Designing a minibinder against a Bacteroidota thioredoxin domain-containing protein

An exposed strand edge poses a mixed chemical problem. Its backbone needs hydrogen bond partners in precise register, while the side chains around it need matching shape and polarity. On this target, a thioredoxin domain-containing protein from Bacteroidota, such an edge lies among aromatic and aliphatic side chains, polar loops and charged helix residues. The binder is a 74-residue miniprotein. All structures and effects described here are predictions from a structural model, plausible but not verified by measurement.

Target sequence: MKKMQKALLVFFLAGIIGLLPQEVKAQLKTIRFEQLDSLQQAERRPIVVLLSTDWCTYCTRMKLSTLKEEQVVKQLNETVYFITLNAEEKKDIRFHGHTFKYKPTGVKTGVHELAEQLGSINGQLTYPTVCILNAEREIIFQHVGYLSAKELSRILSMLRKEGKSG

Starting binder sequence: EYRLRRSRIMLGKFVDGDLYMLAPDPTDPNRLVLVQVDDGEPRVVLYPPDDEEARARARRIFPRFEDEARRLLQ

Here is the predicted structure of the unmutated complex.
Amino acid sequence: MKKMQKALLVFFLAGIIGLLPQEVKAQLKTIRFEQLDSLQQAERRPIVVLLSTDWCTYCTRMKLSTLKEEQVVKQLNETVYFITLNAEEKKDIRFHGHTFKYKPTGVKTGVHELAEQLGSINGQLTYPTVCILNAEREIIFQHVGYLSAKELSRILSMLRKEGKSG
Amino acid sequence: EYRLRRSRIMLGKFVDGDLYMLAPDPTDPNRLVLVQVDDGEPRVVLYPPDDEEARARARRIFPRFEDEARRLLQ
């Protein structure tokens, strides 16, 4: 009775633990730029930034499809620090020892300095754009345009291979 | 003005499911390489100065290739 009851308890607890991790999908872990100093000190990772705006239809589709794919979520959570940046963000952002600010370009238009520096290519900033930085906060990769889950997964896999060979 | 640093920056683009990257040549700081990443194996397709077909191929993938080359080599 006592030994059988303990064995059933262990069996029941092991079964519950095994089911909980399998049935709960990991949610995409999005961090803020201000968290990077402590995160990079604990574990060095590439930084992946998605540049977007509220009016960008392809950005919304990417957030609702590409960034919901289990393989992509797993890769982002496990191999990088992932950040979304609205290029029209008006709050100051502290990153790499500097405070980046919103810059008006007209009466009701503007772009955040950090979004311009991360995503501008030949003076042009389009959305969505993915920018990747190394752990030293140097820009190492840019991709302009929508990324499917398969495409983003290939970029993330490439980053992992480059980090191991370097 | 404060500027973020760049380190061997690569410009990526997908064409028909294949990833292409435009990157500085590690052996010549005045040259670029076009890298095709196919099924996880990178292949270097160099940008030779005397090969117009290779330049034309690079322009089809990166239509502003010369402008992008100038920025990548700075």

In the starting design, binder residues R5, S7, M10 and G12 pair their backbones with the target strand from I139 to Q142. On one side, binder Y2 and L4 lie against a patch that includes target F95, H98 and F100. On the other, binder F14 meets target H143, L147 and the helix carrying E151, R154 and I155. Each step makes one or more swaps in the running best binder and is compared with it.

Step 1. The swap of D to E at position 38 leaves the ranking about the same. Binder D38 sits in a loop and only grazes target R154, and the longer glutamate finds no lasting partner. The charge is conserved and the position is peripheral, which probably explains the indifference. The starting design remains the running best.

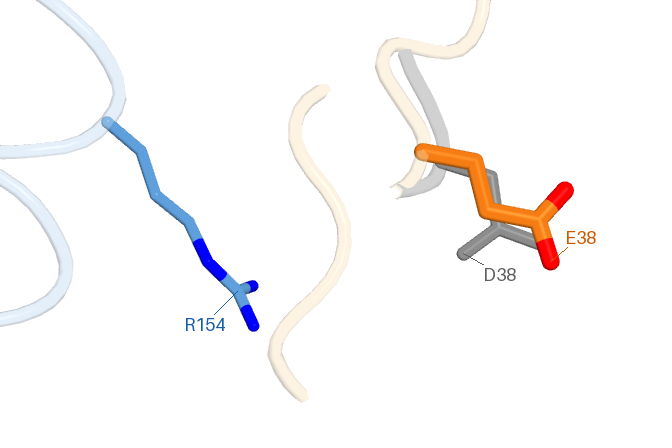
D to E at binder position 38 near target R154, with the old side chain in gray, the new one in orange and the target in blue. Throughout, dashed lines are the polar contacts of just the one model drawn; a bond that most other predictions lack is treated as absent in the text.

Step 2. With R to P at position 3 and S to A at position 7, the design ranks worse. In the binder's N-terminal loop, P3 keeps the arginine's contact with target Q117 and adds H98 and F100. Its neighbor Y2, however, loses those rings and its backbone hydrogen bond to Q117, and now simply rests against that residue. A7, in the first strand, has the same contacts as the serine, and binder E68 gains a hydrogen bond to target N122. Displacement of Y2 by the proline is a plausible cause, though the swaps are not separated here. Neither is kept.

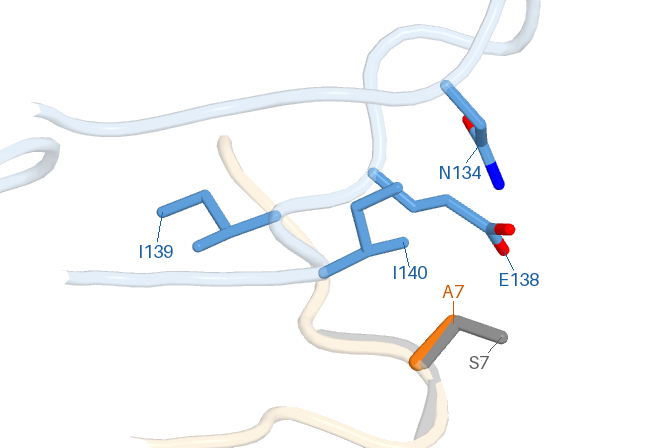
S to A at binder position 7, with target N134, E138, I139 and I140.

Step 3. Combining R to Q at position 5, L to A at position 11 and L to R at position 19 is predicted to diminish binding greatly. The variant cannot be placed reliably on the target, so only the old contacts offer clues. Binder R5 forms a salt bridge with target E138, L11 leans on Q142, and L19 lies just within reach of R154, I155 and M158. These strand swaps remove a charge pair, shrink a nonpolar contact and put a positive charge near target R154. Any of them could contribute, and all are dropped.

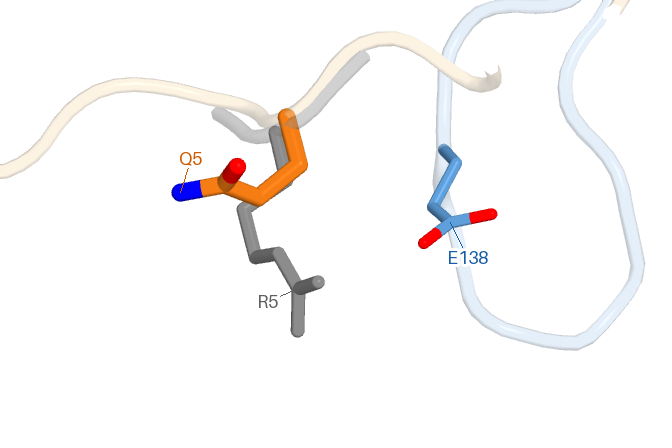
R to Q at binder position 5, with target E138.

Step 4. Changing G to S at position 12 is computed to be unfavorable. G12, in the binder's second strand, makes a backbone hydrogen bond with the backbone of target Q142. Serine touches target F141 and hydrogen bonds to H143, but the pairing with Q142 disappears. Binder L11 also loses Q142, and binder M21 loses F141. Even a small side chain here seems to push the strands out of their close fit, so glycine stays.

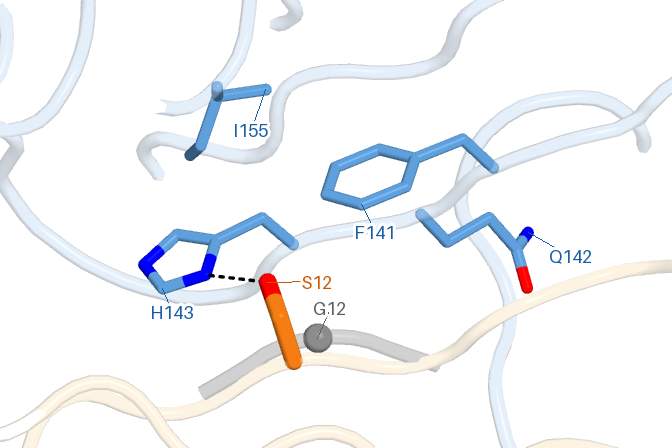
G to S at binder position 12, with target F141, Q142, H143 and I155.

Step 5. After R to K at position 6 and L to Y at position 19, predicted affinity is lower. In the running best, binder R6 lies against target I139, while L19 on the third strand skims R154, I155 and M158. No dependable arrangement emerges for the variant. Tyrosine may be too bulky beside the target helix, but there are no new contacts to confirm this or to clear the lysine. Both swaps are discarded.

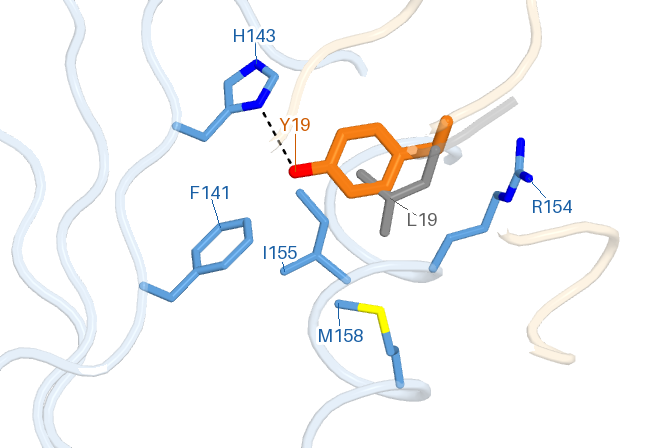
L to Y at binder position 19, with target F141, H143, R154, I155 and M158.

Step 6. The swap of E to M at position 68 is predicted to boost binding. This residue in the binder's second helix only brushes target N122, before and after. The visible change is nearby, where binder L11 gains contact with target I121. Replacing a carboxylate with a flexible nonpolar chain may let that hydrophobic loop residue settle against the binder. M68 becomes part of the running best.

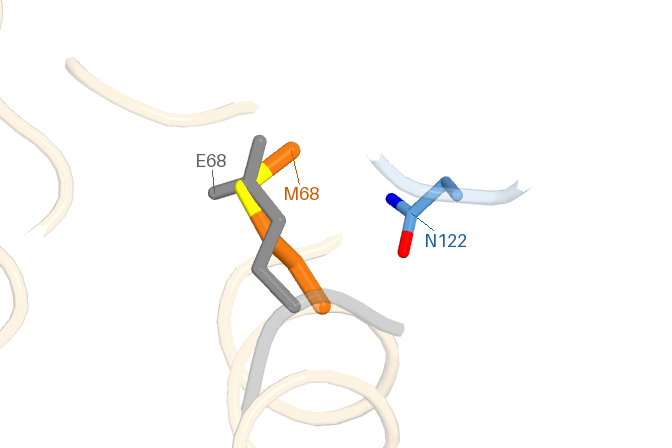
E to M at binder position 68, with target N122.

Step 7. Changing G to D at position 12 is expected to reduce affinity. Aspartate presses against target F141 and H143 and hydrogen bonds to the histidine, while binder L19 and P42 gain contacts on the target helix. Meanwhile, binder positions 10 and 12 both lose their backbone pairing with target Q142, and L11 comes away from I121 and Q142. As with serine, new side chain contacts apparently cannot repay a disrupted strand pairing. The running best keeps G12.

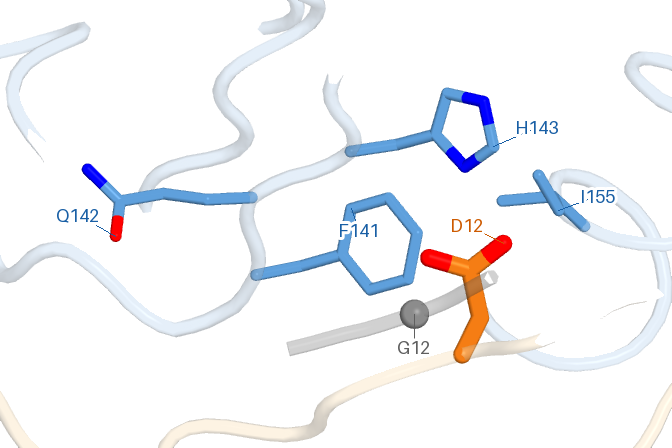
G to D at binder position 12, with target F141, Q142, H143 and I155.

Step 8. The design with F to Y at position 14 and M to E at position 68 ranks worse. Binder Y14 keeps most of the phenylalanine's partners and hydrogen bonds to the backbone of target E151, but no longer lies against R154. The hydrogen bonds from binder V37 to target R154 and from binder Y2 to target H96 also go, although binder R6 and M10 gain contacts on the target strand. E68 lightly touches target I121 and N122. Because it reverses the favorable swap of step 6, the tyrosine's own effect is unknown. Neither is carried forward.

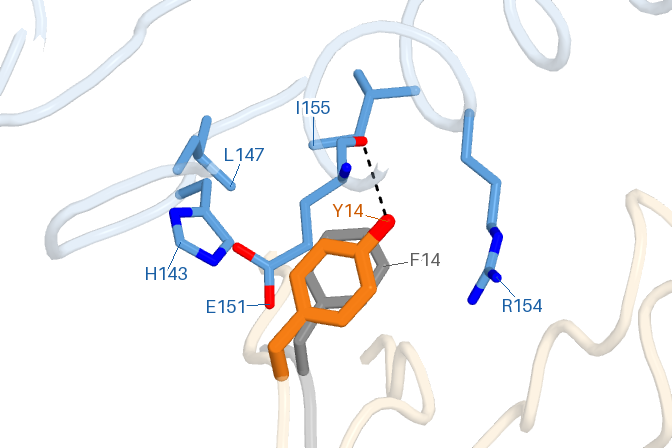
F to Y at binder position 14, with target H143, L147, E151, R154 and I155.

Step 9. Swapping Y to P at position 2 lowers predicted affinity. Binder Y2 hydrogen bonds to target H96 and lies across H98 and F100. Proline retains H98 and the backbone hydrogen bond to target Q117, but reaches neither H96 nor F100. In this background, the thinner coverage of the aromatic patch probably outweighs a contact gained between binder R6 and target I139. Y2 is retained.

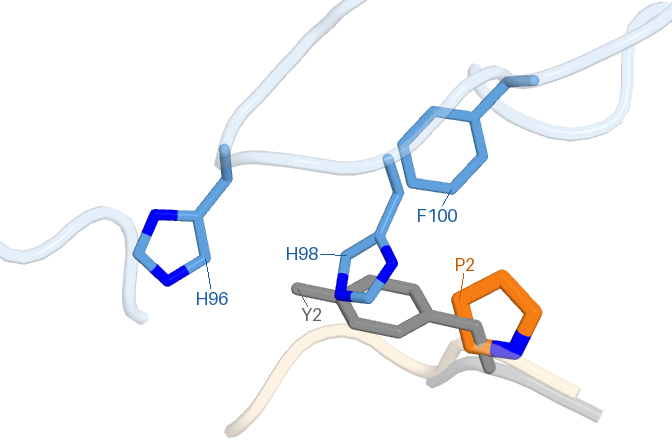
Y to P at binder position 2, with target H96, H98 and F100.

Step 10. Together, L to F at position 11 and D to P at position 18 are computed to be unfavorable. Binder F11 touches target I121 and Q142 just as leucine does, and position 18 remains at the fringe of target R154, so the contacts do not explain the result. Proline lacks a backbone NH and could strain the binder's third strand, but its effect is not isolated. The running best is unchanged.

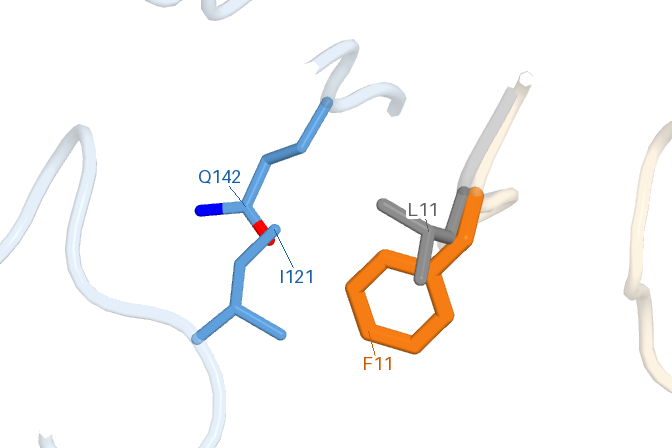
L to F at binder position 11, with target I121 and Q142.

Step 11. The swaps E to P at position 1, I to L at position 9 and M to L at position 21 are jointly expected to enhance affinity. Binder E1 sits near the like charge of target E113, and proline removes that likely repulsion without forming a lasting contact. In the loop before the second strand, L9 keeps target I139, I140 and Q142 and adds F141. On the third strand, L21 gives up F141 but holds M158. A hydrogen bond from binder R6 to target Q142 is lost. Charge relief, a better nonpolar fit or both could be responsible, and all three swaps enter the running best.

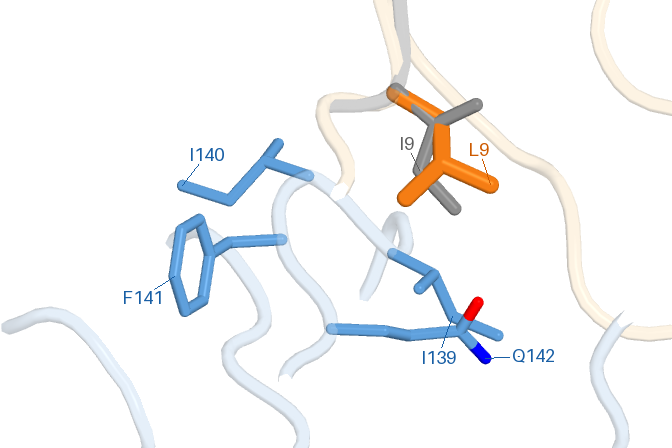
I to L at binder position 9, with target I139, I140, F141 and Q142.

Step 12. With F to E at position 14 and G to W at position 17, predicted affinity is far lower. Binder F14 normally nestles among target H143, L147, E151, R154 and I155, and the backbone of loop residue G17 hydrogen bonds to R154. The variant has no trustworthy position on the target. Glutamate would put charge against nonpolar surface and near target E151, while tryptophan may distort a loop suited to glycine. Either could account for the loss, and both are rejected.

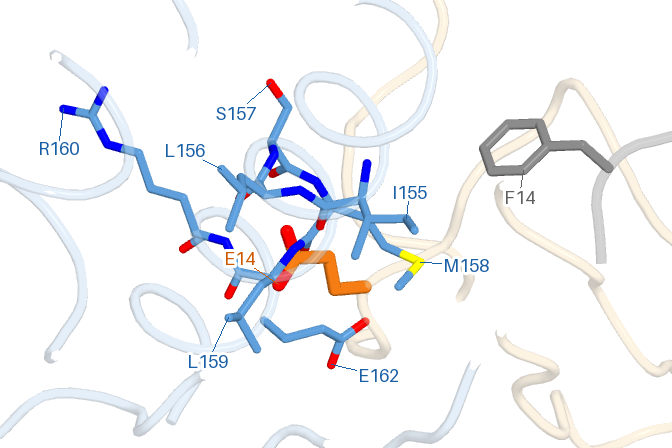
F to E at binder position 14, with the variant overlaid on the earlier design's pose and target I155, L156, S157, M158, L159, R160 and E162 drawn.

Step 13. On its own, S to A at position 7 is computed to be neutral. Both residues touch target E138 and pair with I139 through the backbone, so the hydroxyl appears dispensable. This points toward P3 as the trouble in step 2, although the background has since changed. The running best keeps S7.

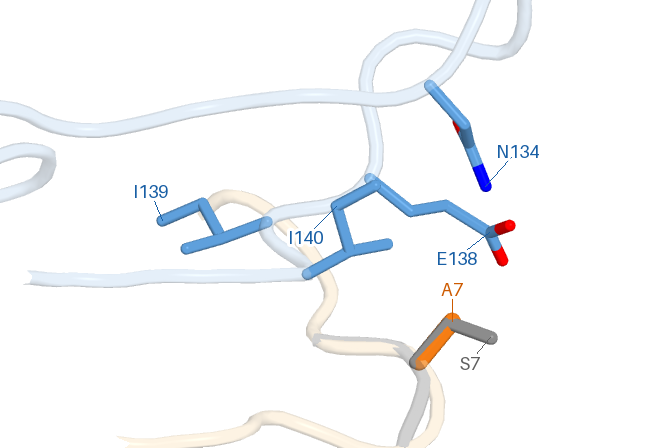
S to A at binder position 7, with target N134, E138, I139 and I140.

Step 14. The swap of L to Y at position 11 ranks better. Tyrosine has the same partners as leucine, target I121 and Q142, and the new contacts appear around the binder's second helix. There R64 meets target Q124, and D67 both touches and hydrogen bonds to target N122. A broad ring with a polar tip suits these mixed surroundings and may help seat the target loop against that helix. Since an aromatic ring fits here, P18 becomes the likelier problem in step 10, though the hydroxyl could also matter. Y11 is carried forward.

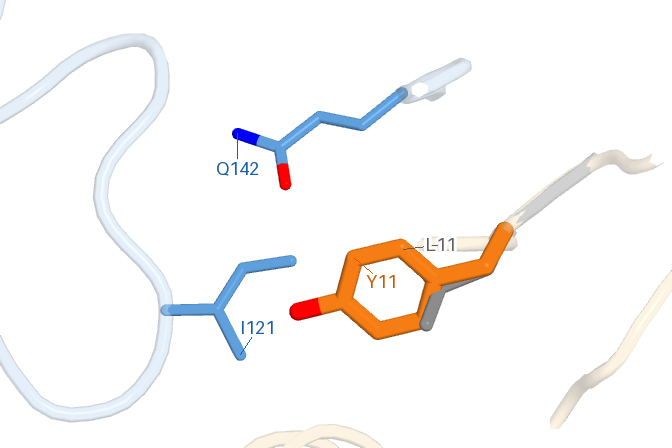
L to Y at binder position 11, with target I121 and Q142.

Step 15. Making Y to Q at position 11 and G to Q at position 40 is predicted to diminish binding. Binder Q11 still reaches target I121 and Q142 and adds a hydrogen bond to the latter, while loop residue Q40 loses the glycine's faint contact with target R154 and K161. The R64 and D67 contacts gained in step 14 vanish. Others appear, including a salt bridge from binder D39 to target R154, but seem not to compensate. The pattern fits a role for the tyrosine ring without ruling out a cost from Q40. Neither swap is kept.

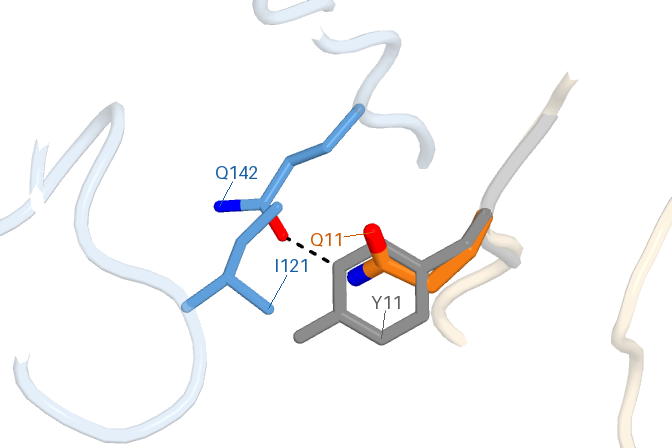
Y to Q at binder position 11, with target I121 and Q142.

Step 16. With K to S at position 13 and R to A at position 70, predicted affinity is higher. Position 13, on the binder's second strand, only skims target H143 with either side chain. In the second helix, A70 drops the arginine's marginal contact with target N122. The contacts do not explain the gain. Both swaps remove long, flexible, positive side chains from the rim of the interface, which might help, and both join the running best.

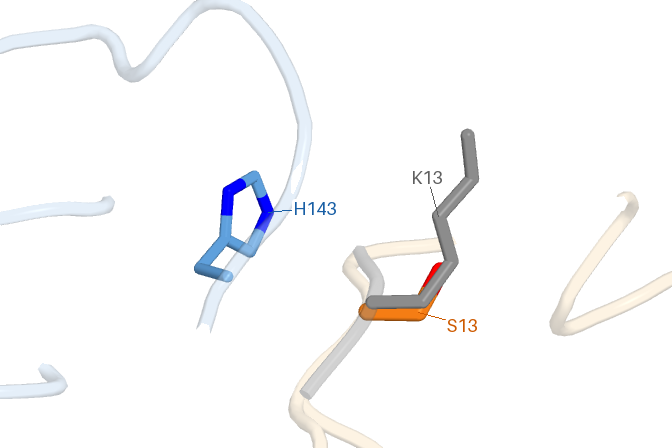
K to S at binder position 13, with target H143.

Step 17. The combination of Y to P at position 2, S to A at position 7 and A to K at position 23 ranks about the same. Binder P2 again gives up target H96 and F100, and L4 loses F100 too, but P1 now lies against target H98, F100 and E113. A7 preserves the strand pairing, and position 23 on the third strand stays clear of the target. The P1 contacts might offset the missing tyrosine, though this is not tested separately. The running best stands.

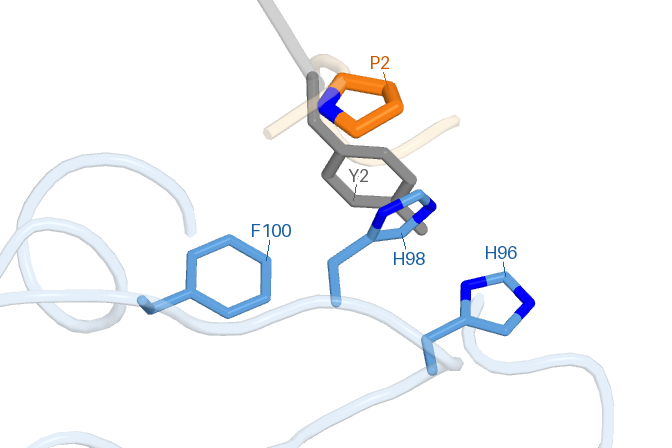
Y to P at binder position 2, with target H96, H98 and F100.

Step 18. With Y to P at position 2, S to A at position 7 and E to D at position 66, predicted affinity is essentially unchanged. Binder P2, L4 and A7 behave as in step 17, and helix position 66 has no lasting target contact in either form. This time P1 gains nothing, so its contacts are not needed to explain the tolerance. Y2 may matter less than in step 9 now that the binder engages the target loop around N122, although the accompanying swaps could play a part. None is adopted.

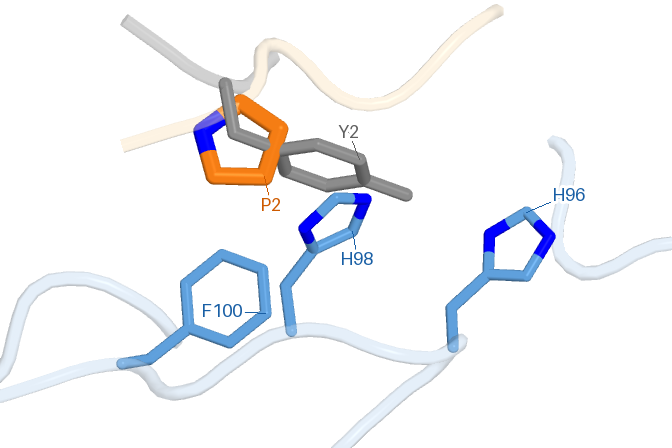
Y to P at binder position 2, shown beside target H96, H98 and F100.

The overall best is the design from step 16, which ranks far better than the start and has a confidently predicted interface. It carries E to P at position 1, I to L at position 9, L to Y at position 11, K to S at position 13, M to L at position 21, E to M at position 68 and R to A at position 70.

Final binder sequence: PYRLRRSRLMYGSFVDGDLYLLAPDPTDPNRLVLVQVDDGEPRVVLYPPDDEEARARARRIFPRFEDMAARLLQ

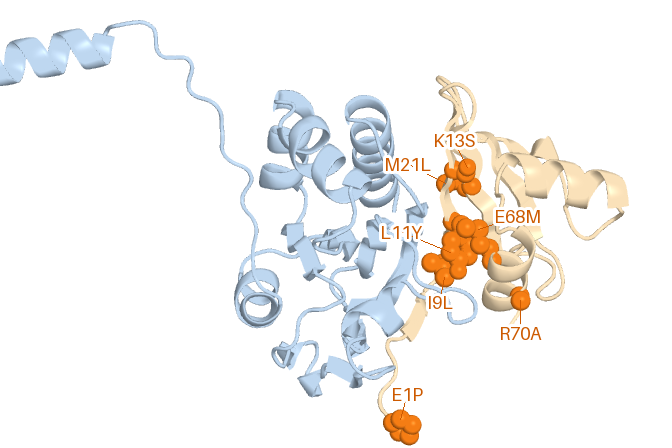
The whole final complex, with the target in pale blue, the binder in pale orange and the side chains that differ from the start as orange spheres.

For this target, the predictions favor intact backbone pairing between binder positions 5, 7, 10 and 12 and the target strand from I139 to Q142. Position 7 accepts serine or alanine, whereas position 12 favors glycine. Nonpolar binder side chains flank the pairing: L4 against target F95, F100 and L118, L9 along I139 to F141, L21 on M158, and F14 between H143 and the helix. Tyrosine at position 2 covers the target's histidine and phenylalanine patch, though its advantage over proline depends on the background.

Facing the target loop at I121 and N122, the predictions favor tyrosine at binder position 11 and methionine over glutamate at position 68, with binder R64 and D67 supplying polar contacts. They also lean toward uncharged residues at positions 1, 13 and 70, each tested only in combination. The clearest thing to avoid is a side chain at position 12 that trades backbone pairing for new contacts. On the weaker evidence of grouped swaps, the predictions also disfavor proline at position 3 or 18, an acid at 14, a bulky residue at 17, and arginine or tyrosine at 19.